Student: A phenylalanine on one strand of HypC, a hydrogenase maturation protein from Clostridia, lies in the site this nanobody faces. Both chains are numbered sequentially, without antibody numbering.

The target is: MCIAVPAQVIKVTENKALVNFGGVNIKVDTSLVDVLNIGDYILLHAGCAIEKLNKKEAQKTLELFEHILKDE

The starting nanobody is: QVQLQESGGGLVQAGGSLRLSCAASGTISKVGFMGWYRQAPGKERELVAGIVLGVMPLYADSVKGRFTISRDNAKNTVYLQMNSLKPEDTAVYYCAVKRSILNLGPERFDYWGQGTQVTVSS

Computed backbone of the complex, before any changes:
Amino acid sequence: MCIAVPAQVIKVTENKALVNFGGVNIKVDTSLVDVLNIGDYILLHAGCAIEKLNKKEAQKTLELFEHILKDE
Amino acid sequence: QVQLQESGGGLVQAGGSLRLSCAASGTISKVGFMGWYRQAPGKERELVAGIVLGVMPLYADSVKGRFTISRDNAKNTVYLQMNSLKPEDTAVYYCAVKRSILNLGPERFDYWGQGTQVTVSS
């Protein structure tokens, strides 16, 4: 099963970004996405940013995961 | 209730390896995160590695490439293979479980193990 999770960009370098997921800062590869800015959201999979998201889509995706985790 | 039992800690020379295990017992619903935190003397407890949503490994930068997290699906057990150990890896290692993927800081976890000491000598 392939899972990607939203995270927020807090620092950007040439081919990498530091992103926040769940309050934890993680360095990810950004070669698969266009230019990122601080505050942008991305989907994180296998150590890479694979897609950019807006804030609303990131929040909805996290809510979906939380909903699934609470279902019986 | 969930109970976490850690094992595998000990004393090892720099460059050596250890394998930690954490077995979860009791009634476990869906788990958002299961993994390892560590606390060195005088420092705050920090994330080391874990499994997000049962499938996605997550690593702190300081251990990426040296440590490998894995899960035994049948036993509700996670393992931390620690290779190329350094003196700065010396800490008490805590297994932790959270039913959410939000706020993975150590103050917001649902269940903690008692901790296992890892000491890496120079």

How do they meet?

Tutor: Every structure and outcome here is computed, and none is measured. That phenylalanine, target F21, touches binder V52 in CDR2 and I101 and L104 in CDR3. The binder also reaches a target helix bearing F65, E66 and L69.

Student: What does the first step, I101T/L104N in CDR3, do?

Tutor: Predicted affinity is lower. Both original side chains rest on target F21, and I101 also meets target F65. The variant has no reliable placement. Polar replacements probably cover those rings poorly, though their effects can't be separated.

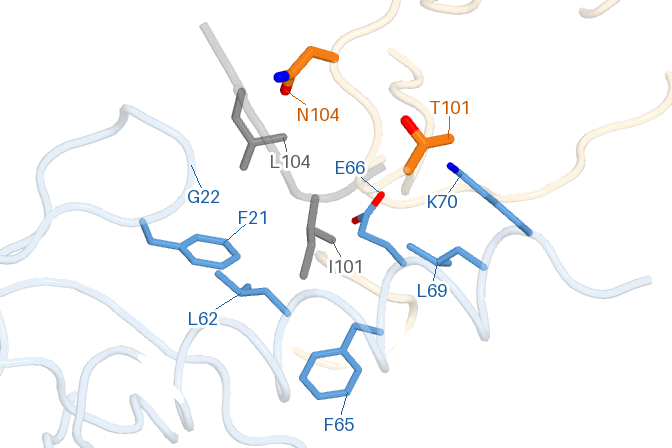
I101T/L104N near target F21, G22 and F65, with old side chains gray, new ones orange and target residues blue. Only one of the repeated predictions is pictured each time, with dashes for its possible hydrogen bonds; only those that persist from model to model count as bonds in the text.

Student: And L53F/L58R in CDR2?

Tutor: The modelled interface deteriorates. Binder L53 lies against target F65 and L69, and binder L58 against target I26. The new contacts are uncertain, but either a bulky ring or a charge could disturb this nonpolar fit.

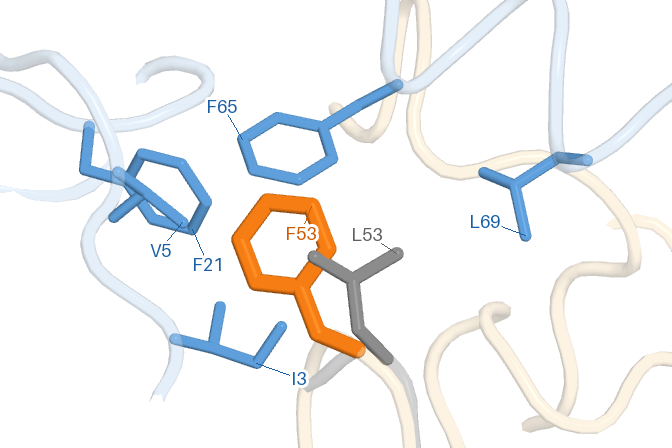
L53F beside target F65 and L69.

Student: What about L53G/S100N?

Tutor: It lowers predicted affinity, so the starting design stays. Glycine removes the side chain touching the target helix, while asparagine may misplace the hydrogen bond that binder S100 makes to target E66. No dependable arrangement emerges.

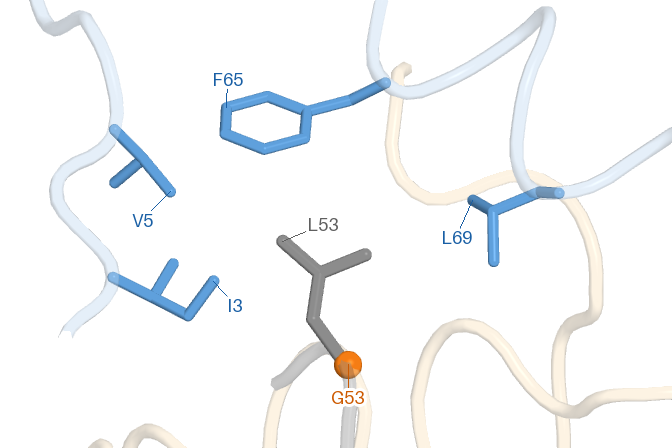
L53G with target I3, F65 and L69.

Student: How does K30G in CDR1 fare?

Tutor: Predicted affinity is higher, and the change is kept. Lysine leans on target L69 and hydrogen-bonds to the backbone of target I68. Glycine instead bonds through its own backbone to target E72, perhaps because a small, flexible residue lets the loop approach the target's end.

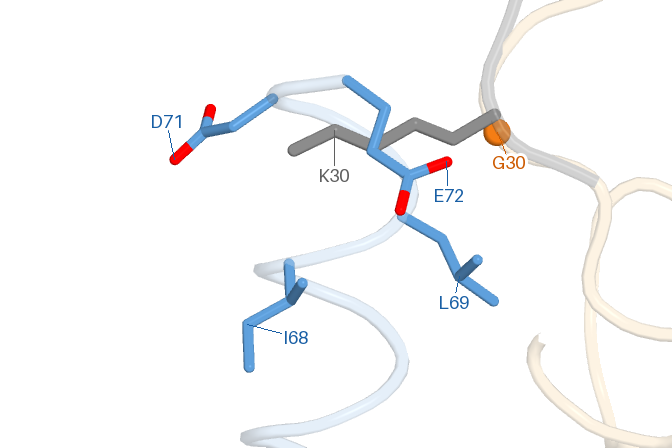
K30G near target I68, L69 and E72.

Student: What happens with L58D?

Tutor: The modelled interface deteriorates sharply. In the best design so far, binder L58 touches target F21 and I26, whereas the aspartate variant can't be placed with confidence. Burying a carboxylate against those hydrophobic groups would probably cost it water without offering a partner.

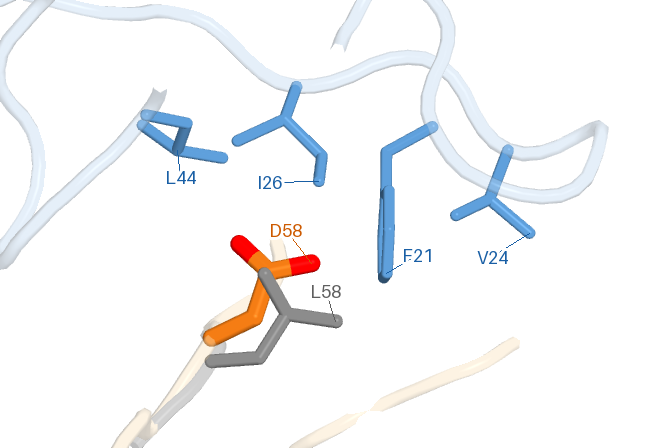
L58D facing target F21 and I26.

Student: And V55S, also in CDR2?

Tutor: This raises predicted affinity and is carried forward. Valine sits against target I3, which serine only grazes. Elsewhere, binder S29 gains contact with target E72, and binder N103 loses a backbone hydrogen bond to target G22. These shifts don't clearly explain the gain.

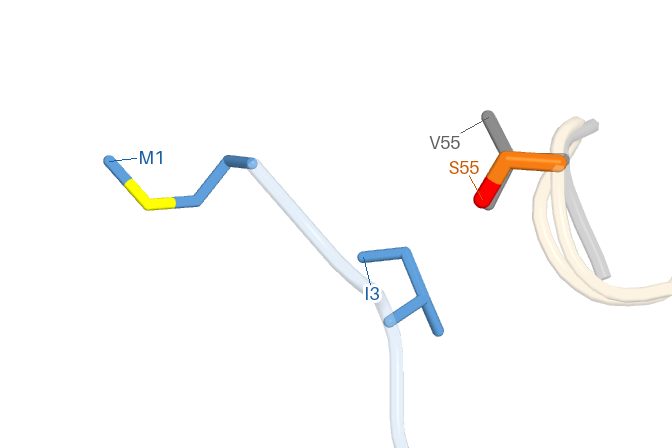
V55S beside target M1 and I3.

Student: What comes of S55W/L58Y?

Tutor: Much lower predicted affinity. Large aromatics replace a serine that skims target I3 and a leucine fitted against target F21 and I26. Either might crowd the interface, but the variant's position is too uncertain to tell.

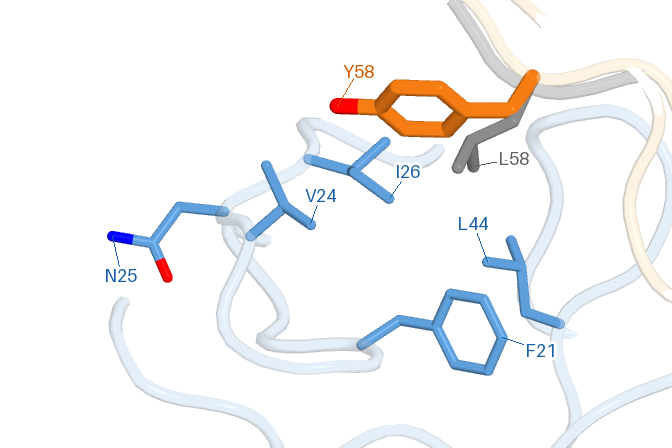
L58Y among target F21, V24 and I26.

Student: How about L104F/F109A in CDR3?

Tutor: The modelled interface improves, and both changes stay. Binder F104 retains leucine's contacts with target F21 and V24 and its backbone bond to target G22, and now also presses against that glycine. Binder position 109 has no consistent target contact either way. Nearby, binder M56 shifts from target L44 to F21, binder L58 shifts from target F21 to V24, and binder D61 leaves target K27. Neither change alone can be credited.

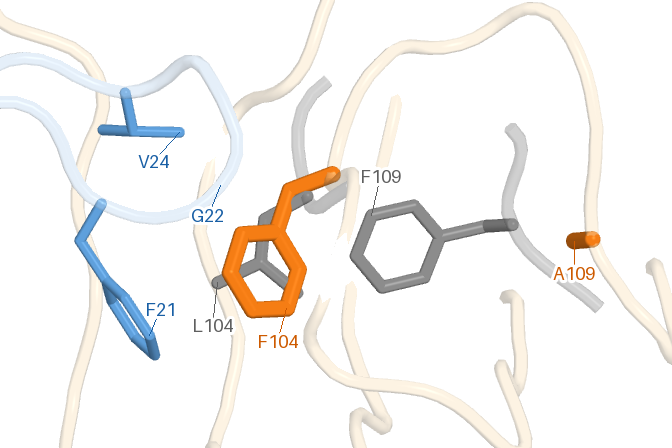
L104F/F109A with target F21, G22 and V24.

Student: And the neighbouring change, G105N?

Tutor: Predicted affinity falls steeply, with no trustworthy placement. The glycine only brushes target G22, so contacts explain little. It may permit a loop shape that asparagine disfavors.

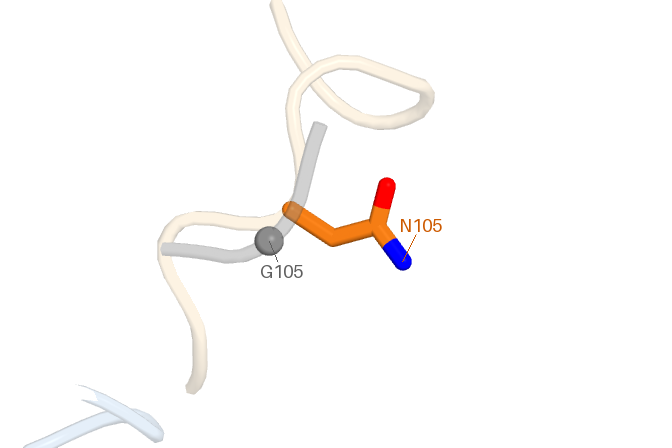
G105N in the binder.

Student: What does G30E do?

Tutor: The modelled interface deteriorates greatly. Glutamate touches target L69, but glycine's backbone bond to target E72 disappears, as does binder S29's contact with that residue. Repulsion between the two glutamates is plausible, as is lost flexibility.

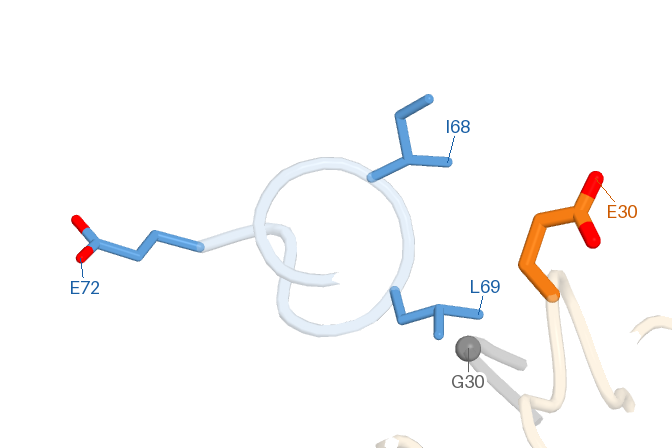
G30E near target L69 and E72.

Student: Where does L53Q lead?

Tutor: To far lower predicted affinity. Binder L53 now spans target I3, F65 and L69. Glutamine is roughly similar in size, but its polar amide probably suits that oily patch poorly, and its contacts are unresolved.

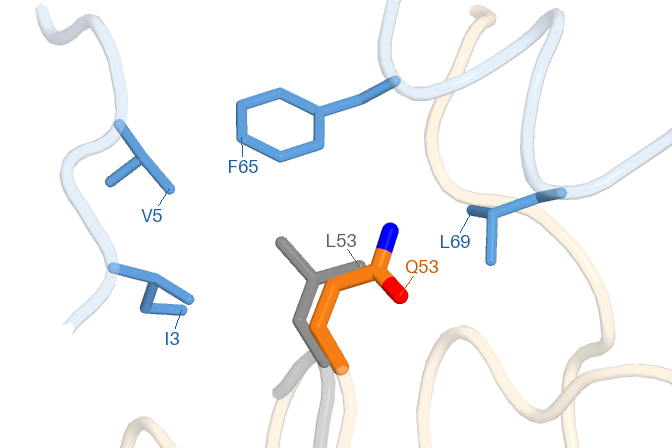
L53Q facing target I3, F65 and L69.

Student: And M56W/L102D?

Tutor: The modelled interface suffers badly, leaving no clear binding arrangement. Binder M56 nestles among target I3, V5 and F21, where tryptophan may be too bulky. Binder L102 lies along target L62 and E66, where aspartate could meet a like charge. Either could be responsible.

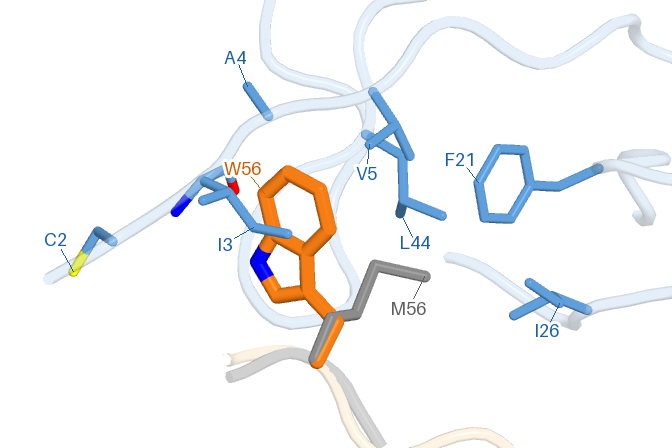
M56W among target I3, V5 and F21.

Student: What about L102G alone?

Tutor: Predicted affinity is much lower. Glycine makes a backbone hydrogen bond to target E66 but gives up leucine's packing against target L62 and E66. The bond apparently can't repay the lost surface, and the loop may also loosen.

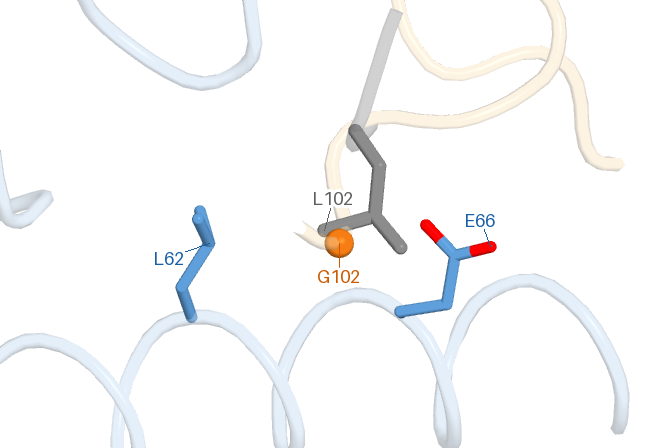
L102G beside target L62 and E66.

Student: How does S100K turn out?

Tutor: There is a large drop in predicted affinity. Serine hydrogen-bonds to target E66. Lysine could in principle form a salt bridge there, yet no convincing complex appears, suggesting that short reach matters more than complementary charge.

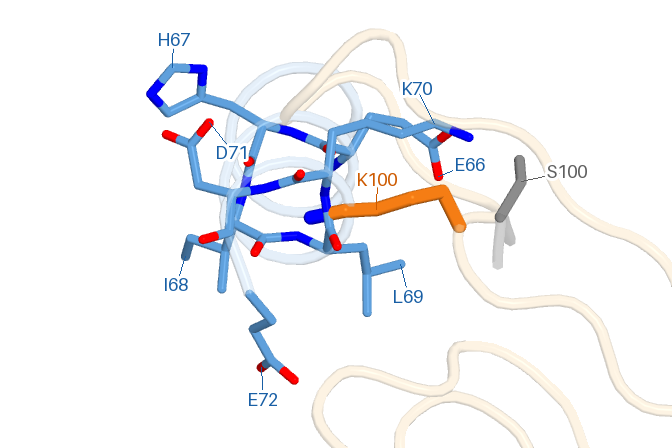
S100K near target E66, L69 and K70.

Student: And L58G/S100R?

Tutor: The modelled interface deteriorates severely. Glycine removes the side chain touching target V24 and I26, while a long arginine replaces the serine bonded to target E66. The new contacts can't be trusted, and both changes may contribute.

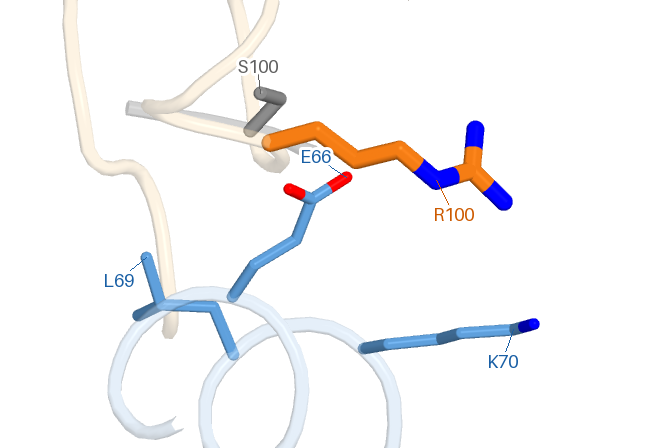
S100R with target E66, L69 and K70.

Student: What follows from L53M/L58D?

Tutor: Predicted affinity is far lower, and the binder's position is unclear. Methionine keeps a nonpolar group for target I3, F65 and L69, but aspartate brings charge to target V24 and I26. L58D was damaging alone, so it is the likelier cause, without clearing L53M.

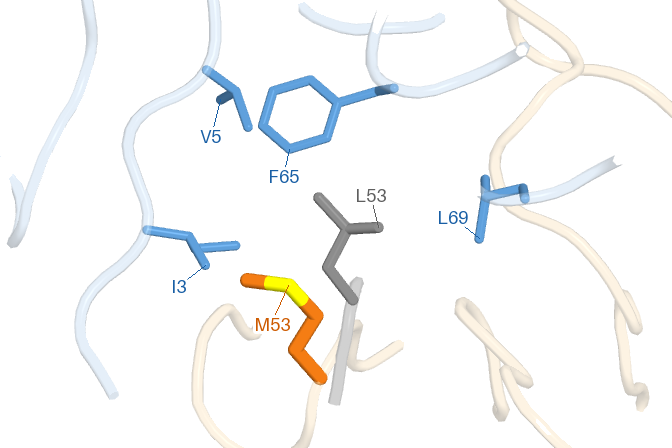
L53M facing target I3, F65 and L69.

Student: How does V31I/F104L compare?

Tutor: Predicted affinity is higher, and both are kept. In CDR1, isoleucine only skims target L69 and E72, as valine does. Restored binder L104 stops packing against target G22 but retains the backbone bond and its contacts with target F21 and V24. Binder M56 returns from target F21 to L44, binder L58 returns from target V24 to F21, and binder D61 bonds to target K27's backbone. Which change helps is unresolved.

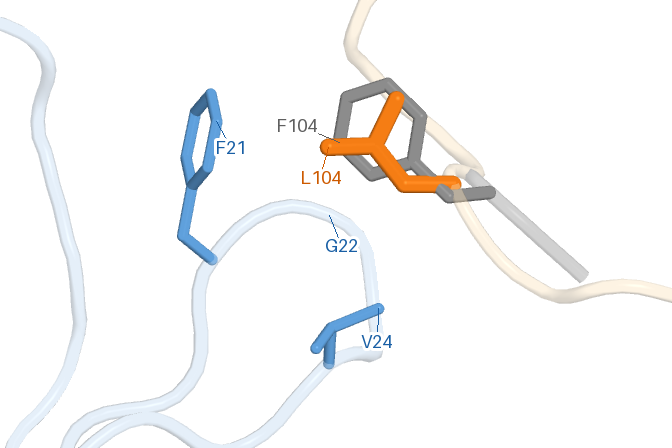
F104L beside target F21, G22 and V24.

Student: And R99L/I101Y in CDR3?

Tutor: The modelled interface deteriorates markedly, with no settled placement. Binder R99 hardly reaches target L69, whereas binder I101 fits against target F21 and F65 and bonds through its backbone to target E66. Tyrosine may overfill that space, though losing arginine could also alter the loop.

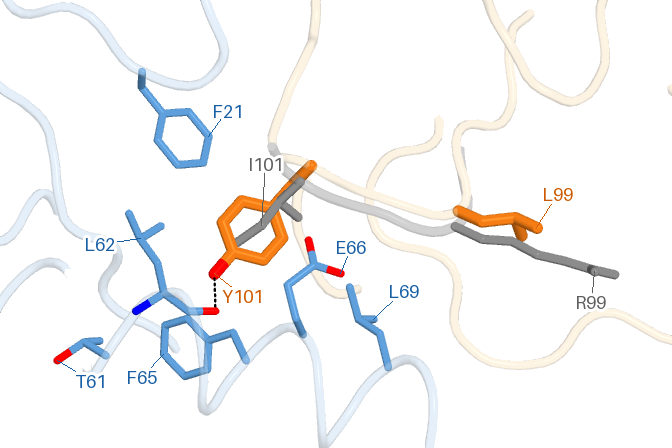
R99L/I101Y near target F21, F65, E66 and L69.

Student: Which design is best overall?

Tutor: The one carrying K30G/V31I/V55S/F109A, with leucine back at position 104. Its predicted affinity is far higher than the starting design's, and its interface is modelled with confidence.

Its sequence is: QVQLQESGGGLVQAGGSLRLSCAASGTISGIGFMGWYRQAPGKERELVAGIVLGSMPLYADSVKGRFTISRDNAKNTVYLQMNSLKPEDTAVYYCAVKRSILNLGPERADYWGQGTQVTVSS

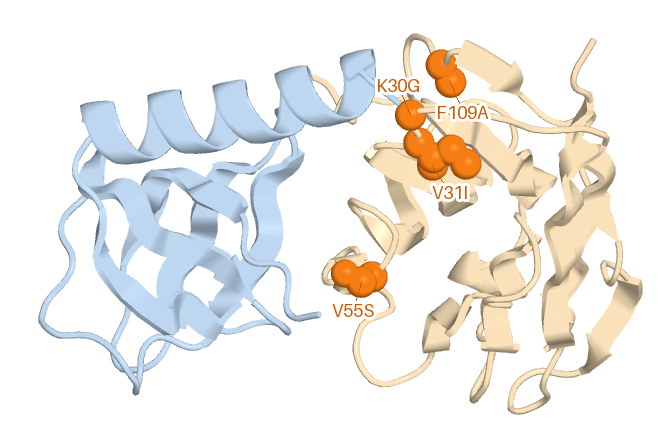
The final complex, with the target pale blue, the binder pale orange and side chains that differ from the start as orange spheres.

Student: So what does this target want from a binder?

Tutor: The predictions favor medium-sized hydrophobic side chains around target F21, supplied by binder V52, L58, I101 and L104, although phenylalanine is also accommodated at 104. Binder L53 covers target I3, F65 and L69, binder M56 meets target V5 and L44, and binder L102 lies along target L62 and E66. From the framework, L47 touches target V24.

Around that core, they favor well-placed hydrogen bonds: a short serine at binder 100 for target E66, binder S29 and G30 for target E72, and binder D61 and K64 for target K27's backbone. Serine is preferred to valine at binder 55, and glycine to asparagine at 105.

The single changes they disfavor are a polar amide at binder 53, an acid at 30 or 58, a long lysine at 100 and removal of the side chain at 102. Larger aromatics at 53, 56, 58 and 101 also look risky, though that evidence comes only from paired changes.